Designing a minibinder for a probable molybdenum cofactor guanylyltransferase

The target is a probable molybdenum cofactor guanylyltransferase from the Terrabacteria group: MKAGGIILAGGKSSRMGTNKALLHVGAKTMIETIISVLRPLFPEIIVVTNEPELYQHLEVRLVKDIIPAKGPLSGIHAGLSVSPYKYNFVVACDMPFIEPKLISYMVEHADGYDVVVPRAGEYLEPLHAVYSKNCIPFIEDCLKKNVTKIIAFYPEIRLYCLDVEVLRRFGDVTRMFFNLNTPADLAQVSMKKASKDW

The starting binder is: QFTRDEIFDIAVNLLLQMFIYHDRHPDKLSDREKRIYEDLAELFATYKDEEDFDKKMNRFLKENNMTPEELAELRKEMARKIDQ

Folding the sequences together gives this model.
């Protein structure tokens, strides 16, 4: 099934003092790393950013928010609105360990649903999820009401939650959904890995 | 020569790069690299503010026999190793 890829490159970087999307993983930045994972999977990649000048060197479609708001709903809305595909995988730009086989699985199982979202224990991963364009009017209602919580519209749509048993088929759940929010978050994961492996 | 923000960025990127390298090549970190990885993770897990970061970073560099320039070079080397 053909779907689009949407990367949200907006949001706060206050703890880091810089744009997290531009941190270097290896020779590539964070966002370049995510693009390299998504490019084999999707015919088009859309990067949603209000600072497109920072990303001109990427060979992707750059889109600004259409309805400005706090939080990621404005970015999801913009990406879905401009995408030519009914289904789109949406990911935050601070997830360096996303697994392409899981992403393909989610897209392949999207037919008949409006959202396909991982459930890792008690928490959903709404910024590693497939959204249909059918979500647009519900997201617009949230934006009109100044609701910032992504999952607030999920009761209104056809939701498919992937349970941890399915997710574990593709790799370590904690690793795949790791967000680089703060250096402390990275440190905690690094310490657990080090203590376990040597 | 490096500002605090530059040192912070180098160190965060190095920690991330060592984590990724170890994940892809679990037995390839040297004993020295393992110590640097552990010490850097401890630093970021425990620092409380900018002043405490500076104190802990200076201690980290001294205990691992590195200058800030050598830290920057290690980060570049880890980046190359990840891409190989």
């Amino acid at each position: 099934m053909k779907a689009g890829g949407i990367i949200l490159a907006g949001g706060k970087s206050s703890r880091m003092g810089t744009n997290k999307a531009l941190l270097h993983v290896g020779a590539k930045t964070m966002i370049e790393t995510i693009i390299s994972v998504l490019r084999p999977l999707f015919p088009e990649i859309i990067v949603v950013t209000n600072e497109p000048e920072l990303y001109q060197h990427l060979e992707v479609r750059l889109v600004k928010d259409i309805i400005p708001a706090k939080g990621p709903l404005s970015g999801i809305h913009a990406g879905l609105s401009v995408s030519p595909y009914k289904y789109n995988f949406v990911v935050a730009c601070d997830m360096p360990f996303i697994e392409p086989k899981l992403i393909s699985y989610m897209v392949e199982h999207a037919d008949g649903y409006d959202v396909v979202v991982p459930r890792a224990g008690e928490y959903l991963e709404p910024l590693h999820a497939v959204y249909s364009k059918n979500c647009i009017p519900f997201i617009e209602d949230c934006l009109k009401k100044n609701v910032t919580k992504i999952i607030a519209f999920y009761p209104e749509i056809r939701l498919y939650c992937l349970d941890v048993e399915v997710l574990r088929r593709f790799g370590d759940v904690t690793r795949m959904f790791f967000n680089l929010n703060t250096p402390a978050d990275l440190a905690q994961v690094s310490m657990k890995k080090a203590s376990k492996d040597w | 020569q490096f500002t605090r923000d530059e040192i912070f960025d180098i160190a965060v990127n190095l920690l991330l790069q060592m984590f990724i390298y170890h994940d892809r090549h679990p037995d390839k970190l040297s004993d020295r690299e393992k110590r640097i990885y552990e010490d850097l993770a401890e630093l970021f897990a425990t620092y409380k503010d900018e002043e405490d970061f500076d104190k802990k970073m200076n201690r980290f560099l001294k205990e691992n026999n590195m200058t800030p320039e050598e830290l920057a070079e290690l980060r570049k080397e880890m980046a190359r190793k990840i891409d190989q």

Every structure and every effect on binding here is a computer's judgment of a modelled interface, not a measurement.

What happens when the starting binder's glutamate 38 is changed to serine? Predicted binding is about the same, and the start remains the running best. Glu38, in the second helix, hydrogen bonds to the target's Trp198 and rests against it, whereas serine only grazes Trp198 and Ala194. That hydrogen bond appears dispensable.

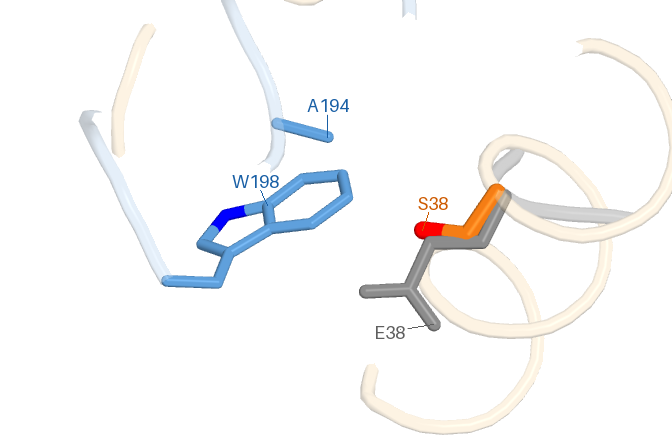
Glutamate 38 to serine beside the target's Ala194 and Trp198, with the old side chain gray, the new one orange and target residues blue. These views use one predicted model apiece and draw its polar contacts as dashes; the description keeps to bonds found in a majority of the models.

How does the binder fare with arginine 75 to glutamate, in its fourth helix? This edit is expected to hurt greatly and is dropped. Arg75 only brushes the target's His24, yet the mutant cannot be placed reliably on the target. So slight a contact does not explain the loss, though the charge reversal may matter.

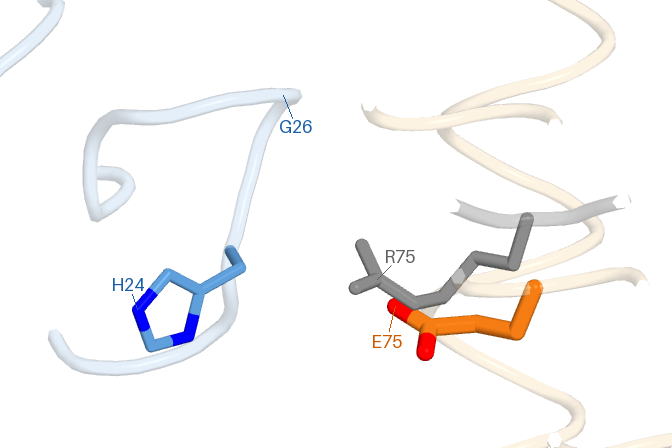
Arginine 75 to glutamate, with the target's His24 and Gly26.

What about aspartate 23 to asparagine, in the first helix? A large loss of binding is expected, so Asp23 stays. It forms salt bridges with the target's Arg175 and Lys193. Asparagine is similar in size but neutral, and the mutant's binding position is uncertain, suggesting that the negative charge matters.

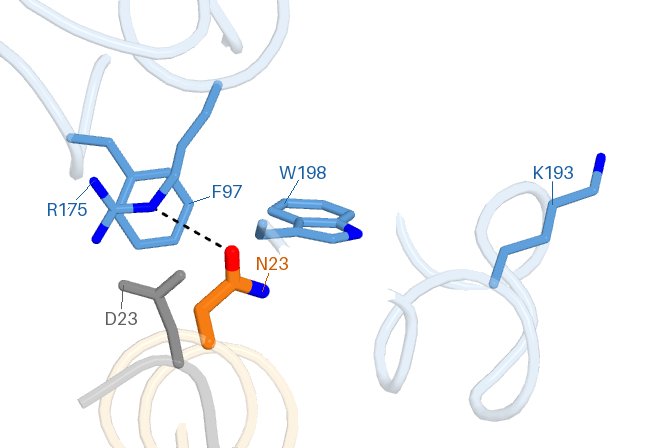
Aspartate 23 to asparagine, with the target's Phe97, Arg175, Lys193 and Trp198.

What follows from alanine 41 to aspartate, in the second helix? It is expected to hurt badly and is discarded. Ala41 lies lightly against the target's Ala187, Ser190 and Met191. No dependable complex emerges with aspartate, perhaps because this largely nonpolar patch offers no partner for a charge.

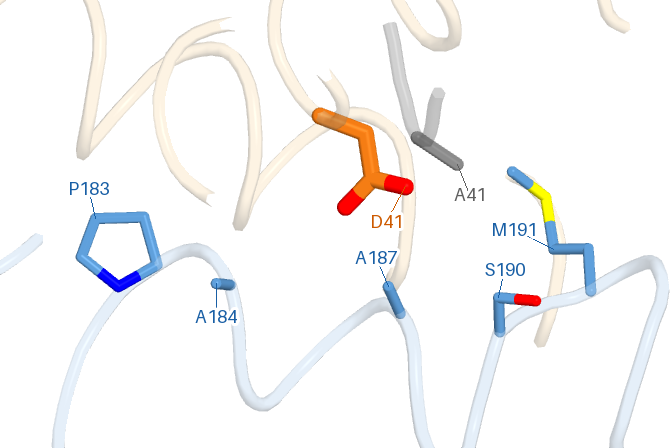
Alanine 41 to aspartate, with the target's Pro183, Ala184, Ala187, Ser190 and Met191.

How does a mutant combining phenylalanine 19 to serine and isoleucine 20 to leucine compare? The pair is expected to hurt and is not kept. In the first helix, Phe19 lies against the target's Phe97, Val189, Ser190 and Lys193, while Ile20 meets Val25 and Phe97. The mutant's placement is unclear. Losing the ring is a plausible cause, but the two edits cannot be separated.

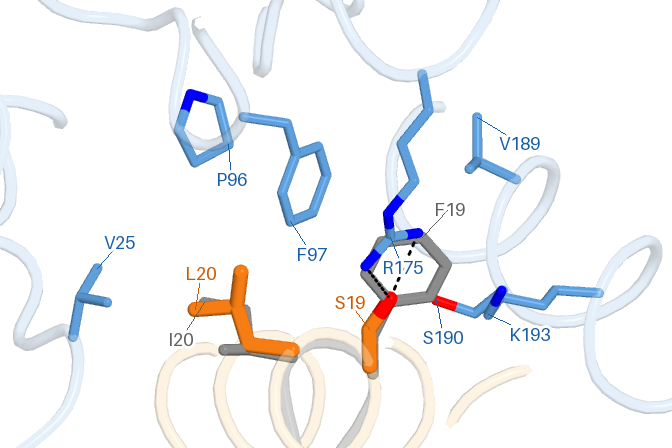
Phenylalanine 19 to serine and isoleucine 20 to leucine, with target residues including Val25, Phe97, Val189 and Lys193.

And glutamine 17 to threonine with leucine 29 to isoleucine? Together they are expected to hurt, leaving the running best unchanged. Gln17 hydrogen bonds to the backbone of the target's His24 and touches Val25, but the shorter threonine just skims Gly26. In a binder loop, Leu29 rests on the target's Trp198, while isoleucine makes no lasting contact. The binder's His22 also loses its hydrogen bond to the target's Asp197. Either edit could be responsible.

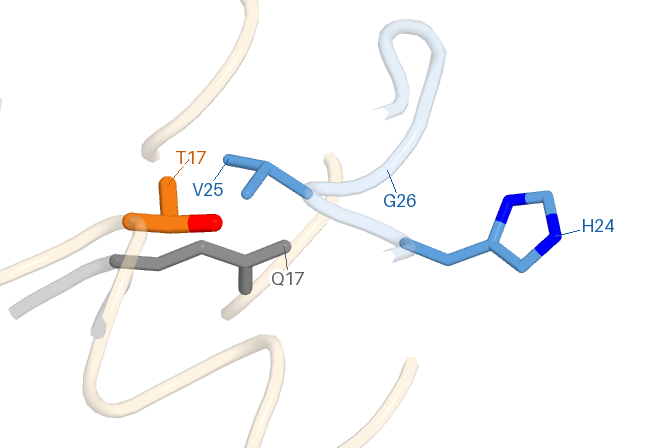
Glutamine 17 to threonine, with the target's His24, Val25 and Gly26.

What does phenylalanine 44 to tryptophan do? It is expected to hurt severely, and Phe44 stays. This second-helix ring sits on the target's Pro183, a common pairing of aromatic and proline rings. Tryptophan leaves the complex poorly defined, possibly because it is too bulky for the space.

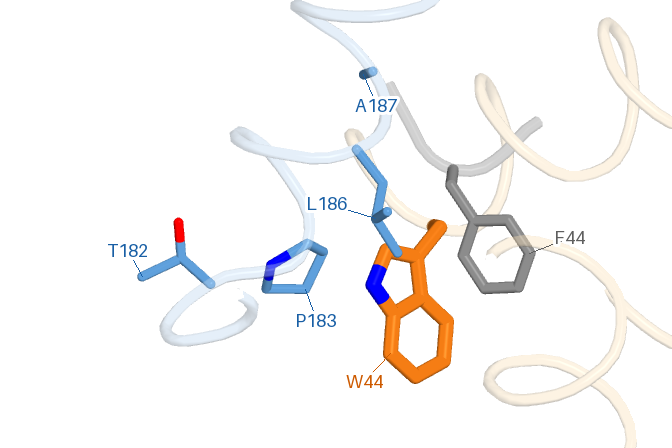
Phenylalanine 44 to tryptophan, with the target's Thr182, Pro183, Leu186 and Ala187.

What is the effect of tyrosine 47 to phenylalanine, in a binder loop? Removing the hydroxyl is expected to hurt, so the edit is dropped. Tyr47 grazes the target's Pro183, whereas phenylalanine lies against its Arg15. The binder's Val12 gains contact with the target's Leu23, and Gln17 loses contact with Val25. These exchanges offer no clear explanation.

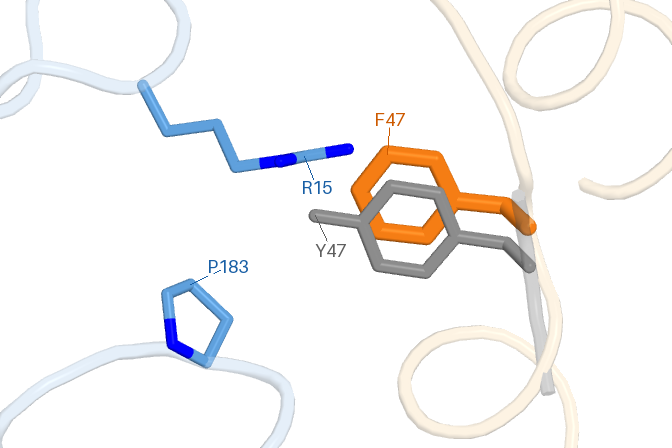
Tyrosine 47 to phenylalanine, with the target's Arg15 and Pro183.

How does leucine 15 to tyrosine turn out? This mutant is expected to bind much less well and is set aside. Leu15, in the first helix, nestles against the target's Leu186 and Ala187. With tyrosine, no trustworthy arrangement is found; a rigid ring with a polar tip may fit poorly on this hydrophobic surface.

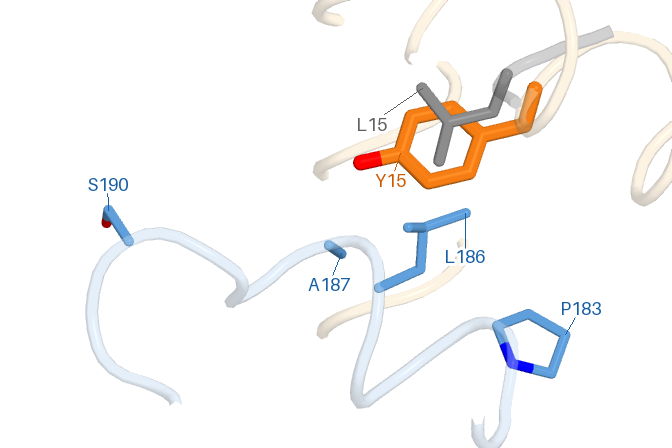
Leucine 15 to tyrosine, with the target's Pro183, Leu186, Ala187 and Ser190.

What if alanine 41 to valine is paired with arginine 75 to glutamate? The combination is expected to hurt and is not adopted. Val41 meets the target's Ala187, Ser190 and Met191 more fully than alanine does, while Glu75 holds no steady contact. The predicted loss is milder than with Glu75 alone, so valine's nonpolar packing may partly compensate, although valine is not tried by itself.

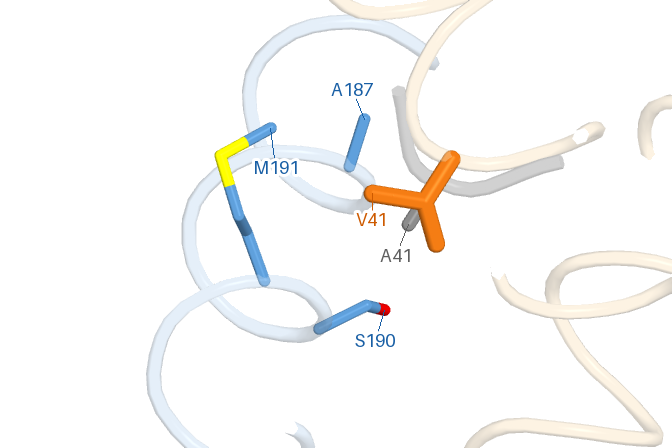
Alanine 41 to valine, with the target's Ala187, Ser190 and Met191.

What comes of leucine 15 to methionine with phenylalanine 19 to tryptophan? They are expected to hurt greatly, and neither is kept. The original residues cover the target's Phe97 and its helix from Leu186 to Lys193, while the mutant has no reliable placement. Tryptophan may crowd the site or flexible methionine may fit less snugly.

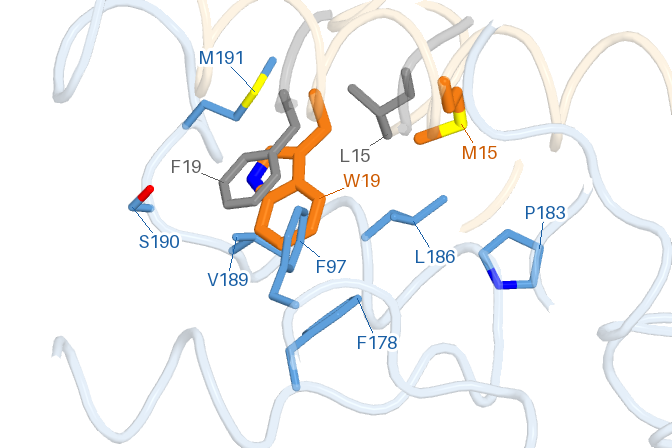
Leucine 15 to methionine and phenylalanine 19 to tryptophan, with target residues including Phe97, Phe178, Leu186 and Val189.

What happens with alanine 79 to glycine, in the fourth helix? It is expected to help, and this mutant becomes the running best. Ala79 presses on the target's Gly26, while glycine only skims Gly26 and Ala27. Elsewhere, the binder's Phe19 reaches the target's Phe178 and Tyr37 hydrogen bonds to the backbone of Ser190, though some contacts go, including Asp23's salt bridge with Lys193. Removing the methyl group may let the binder settle differently against the target loop.

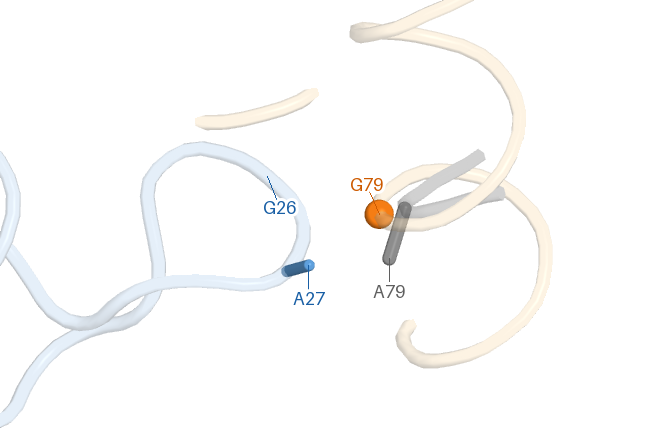
Alanine 79 to glycine, with the target's Gly26 and Ala27.

With Gly79 in place, how does phenylalanine 19 to leucine fare? It is expected to hurt sharply, so Phe19 remains. Leucine keeps contact with the target's Phe97 and Lys193 but misses Phe178, Val189 and Ser190, and the binder's Asn13 and Leu16 lose the target's Leu23. Being hydrophobic seems insufficient here without the ring's reach and shape.

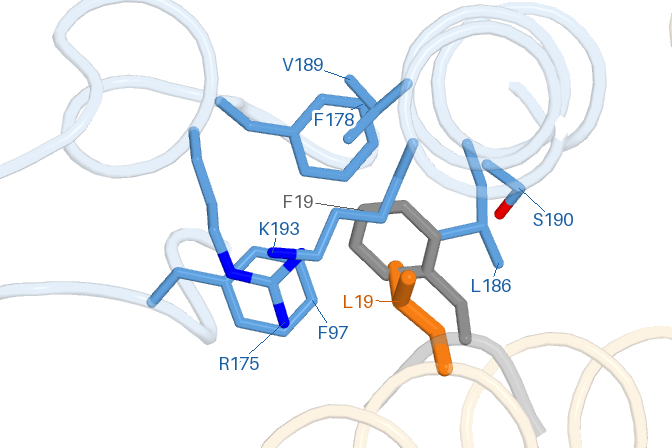
Phenylalanine 19 to leucine, with target residues including Phe97, Phe178, Val189, Ser190 and Lys193.

What about valine 12 to leucine, in the first helix? No real change in binding is expected, and the running best keeps valine. Both side chains rest on the target's Pro183, and the binder's Gln17 gains a hydrogen bond to the backbone of the target's Val25. Either aliphatic residue appears adequate.

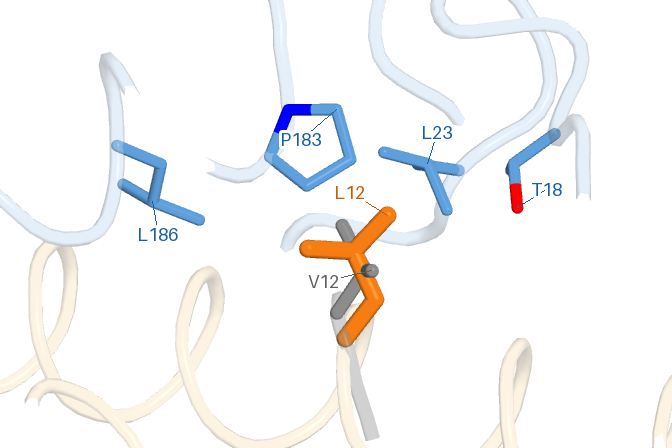
Valine 12 to leucine, with the target's Thr18, Leu23, Pro183 and Leu186.

What does phenylalanine 44 to alanine do? This edit is expected to hurt a great deal and is discarded. Where the ring covers the target's Pro183, alanine only brushes Pro183, Ala184 and Ala187. Since tryptophan also fares poorly, the site seems to need something close to phenylalanine's size.

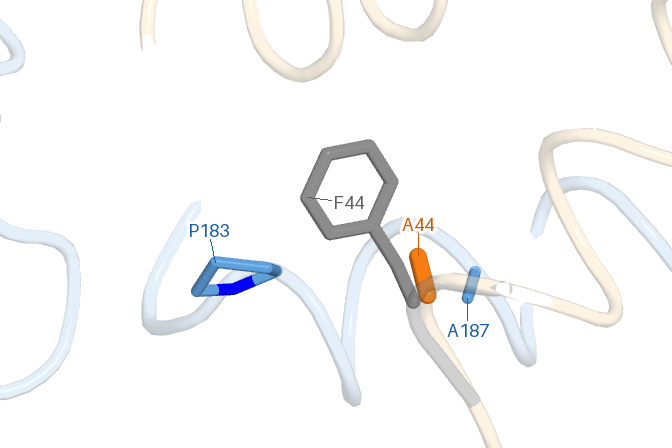
Phenylalanine 44 to alanine, with the target's Pro183 and Ala187.

How does leucine 16 to phenylalanine with glutamate 50 to aspartate compare? The pair is expected to help, and both edits enter the running best. In the first helix, Leu16 touches the target's Leu23 and Leu186, whereas Phe16 spreads across Leu23, His24, Val25, Met30 and Leu180. In the third helix, Glu50 has no steady partner, but Asp50 forms a salt bridge with the target's Arg15. The binder's Asp23 also regains its bridge to the target's Lys193. Fuller hydrophobic packing and charge pairing could both contribute, and neither edit is tested alone.

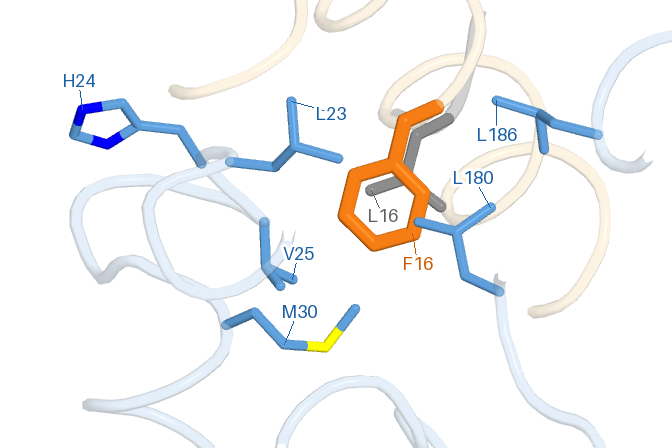
Leucine 16 to phenylalanine, with the target's Leu23, His24, Val25, Met30, Leu180 and Leu186.

What results from aspartate 23 to tyrosine with alanine 41 to aspartate? This mutant is expected to hurt binding heavily and is not carried forward. Tyr23 touches the target's Phe97, Arg175 and Ala194 but cannot make aspartate's salt bridges, and Asp41 puts a charge against the target's Ala187. The binder's His22 loses its hydrogen bond to the target's Asp197. Asp41 is unfavorable alone in an earlier mutant, so tyrosine's share is unknown.

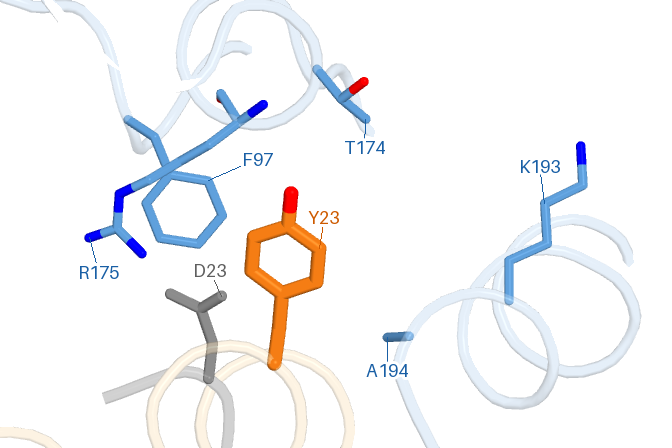
Aspartate 23 to tyrosine, with the target's Phe97, Thr174, Arg175, Lys193 and Ala194.

What happens with glutamate 38 to leucine? It is expected to help and joins the running best. Leucine gives up the hydrogen bond to the target's Trp198 but still lies against it. The binder's Tyr37 gains a hydrogen bond to the target's Ser190, while Asp23 loses its bridge to Lys193. Given serine's neutral result earlier, nonpolar contact with the tryptophan ring seems more useful here than hydrogen bonding.

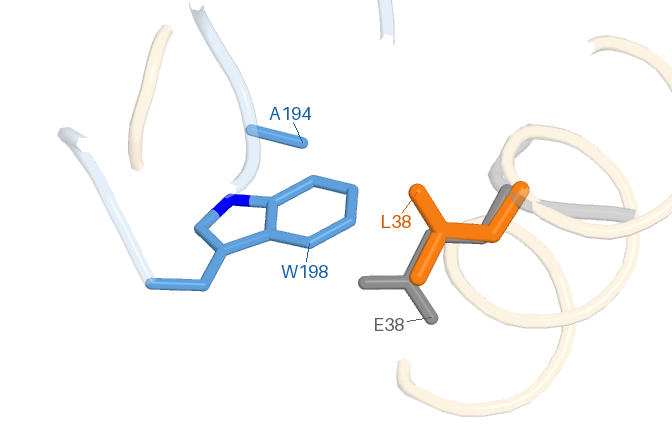
Glutamate 38 to leucine, with the target's Ala194 and Trp198.

The best design overall carries Phe16, Leu38, Asp50 and Gly79. Its interface is modelled with confidence, and it is predicted to bind far better than the start: QFTRDEIFDIAVNLLFQMFIYHDRHPDKLSDREKRIYLDLAELFATYKDDEDFDKKMNRFLKENNMTPEELAELRKEMGRKIDQ

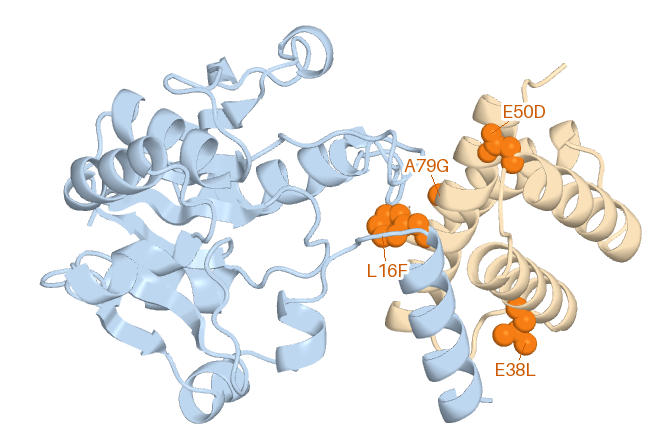
The final complex, with the target pale blue, the binder pale orange and side chains that differ from the start as orange spheres.

For this target, the predictions favor a closely fitted hydrophobic face on the binder's first two helices. That means Phe19 against the target's Phe97, Phe178 and Val189, Phe44 on Pro183, Leu15 on Leu186 and Ala187, and Leu38 on Trp198, with valine or leucine at binder position 12. Phe16 covers the target's Leu23, Val25 and Met30, though its benefit is seen only alongside Asp50, whose salt bridge does not persist in the final model.

Around that face, the predictions favor the binder's negatively charged Asp23 beside the target's Arg175, Gln17 within reach of the target's backbone, and Gly79 next to its Gly26. They also favor keeping the binder's Tyr47 and Arg75, for reasons the contacts leave unclear. The binder edits to avoid are aspartate at 41, tyrosine at 15, loss of the charge at 23, loss of the ring at 19, and a much larger or smaller side chain at 44.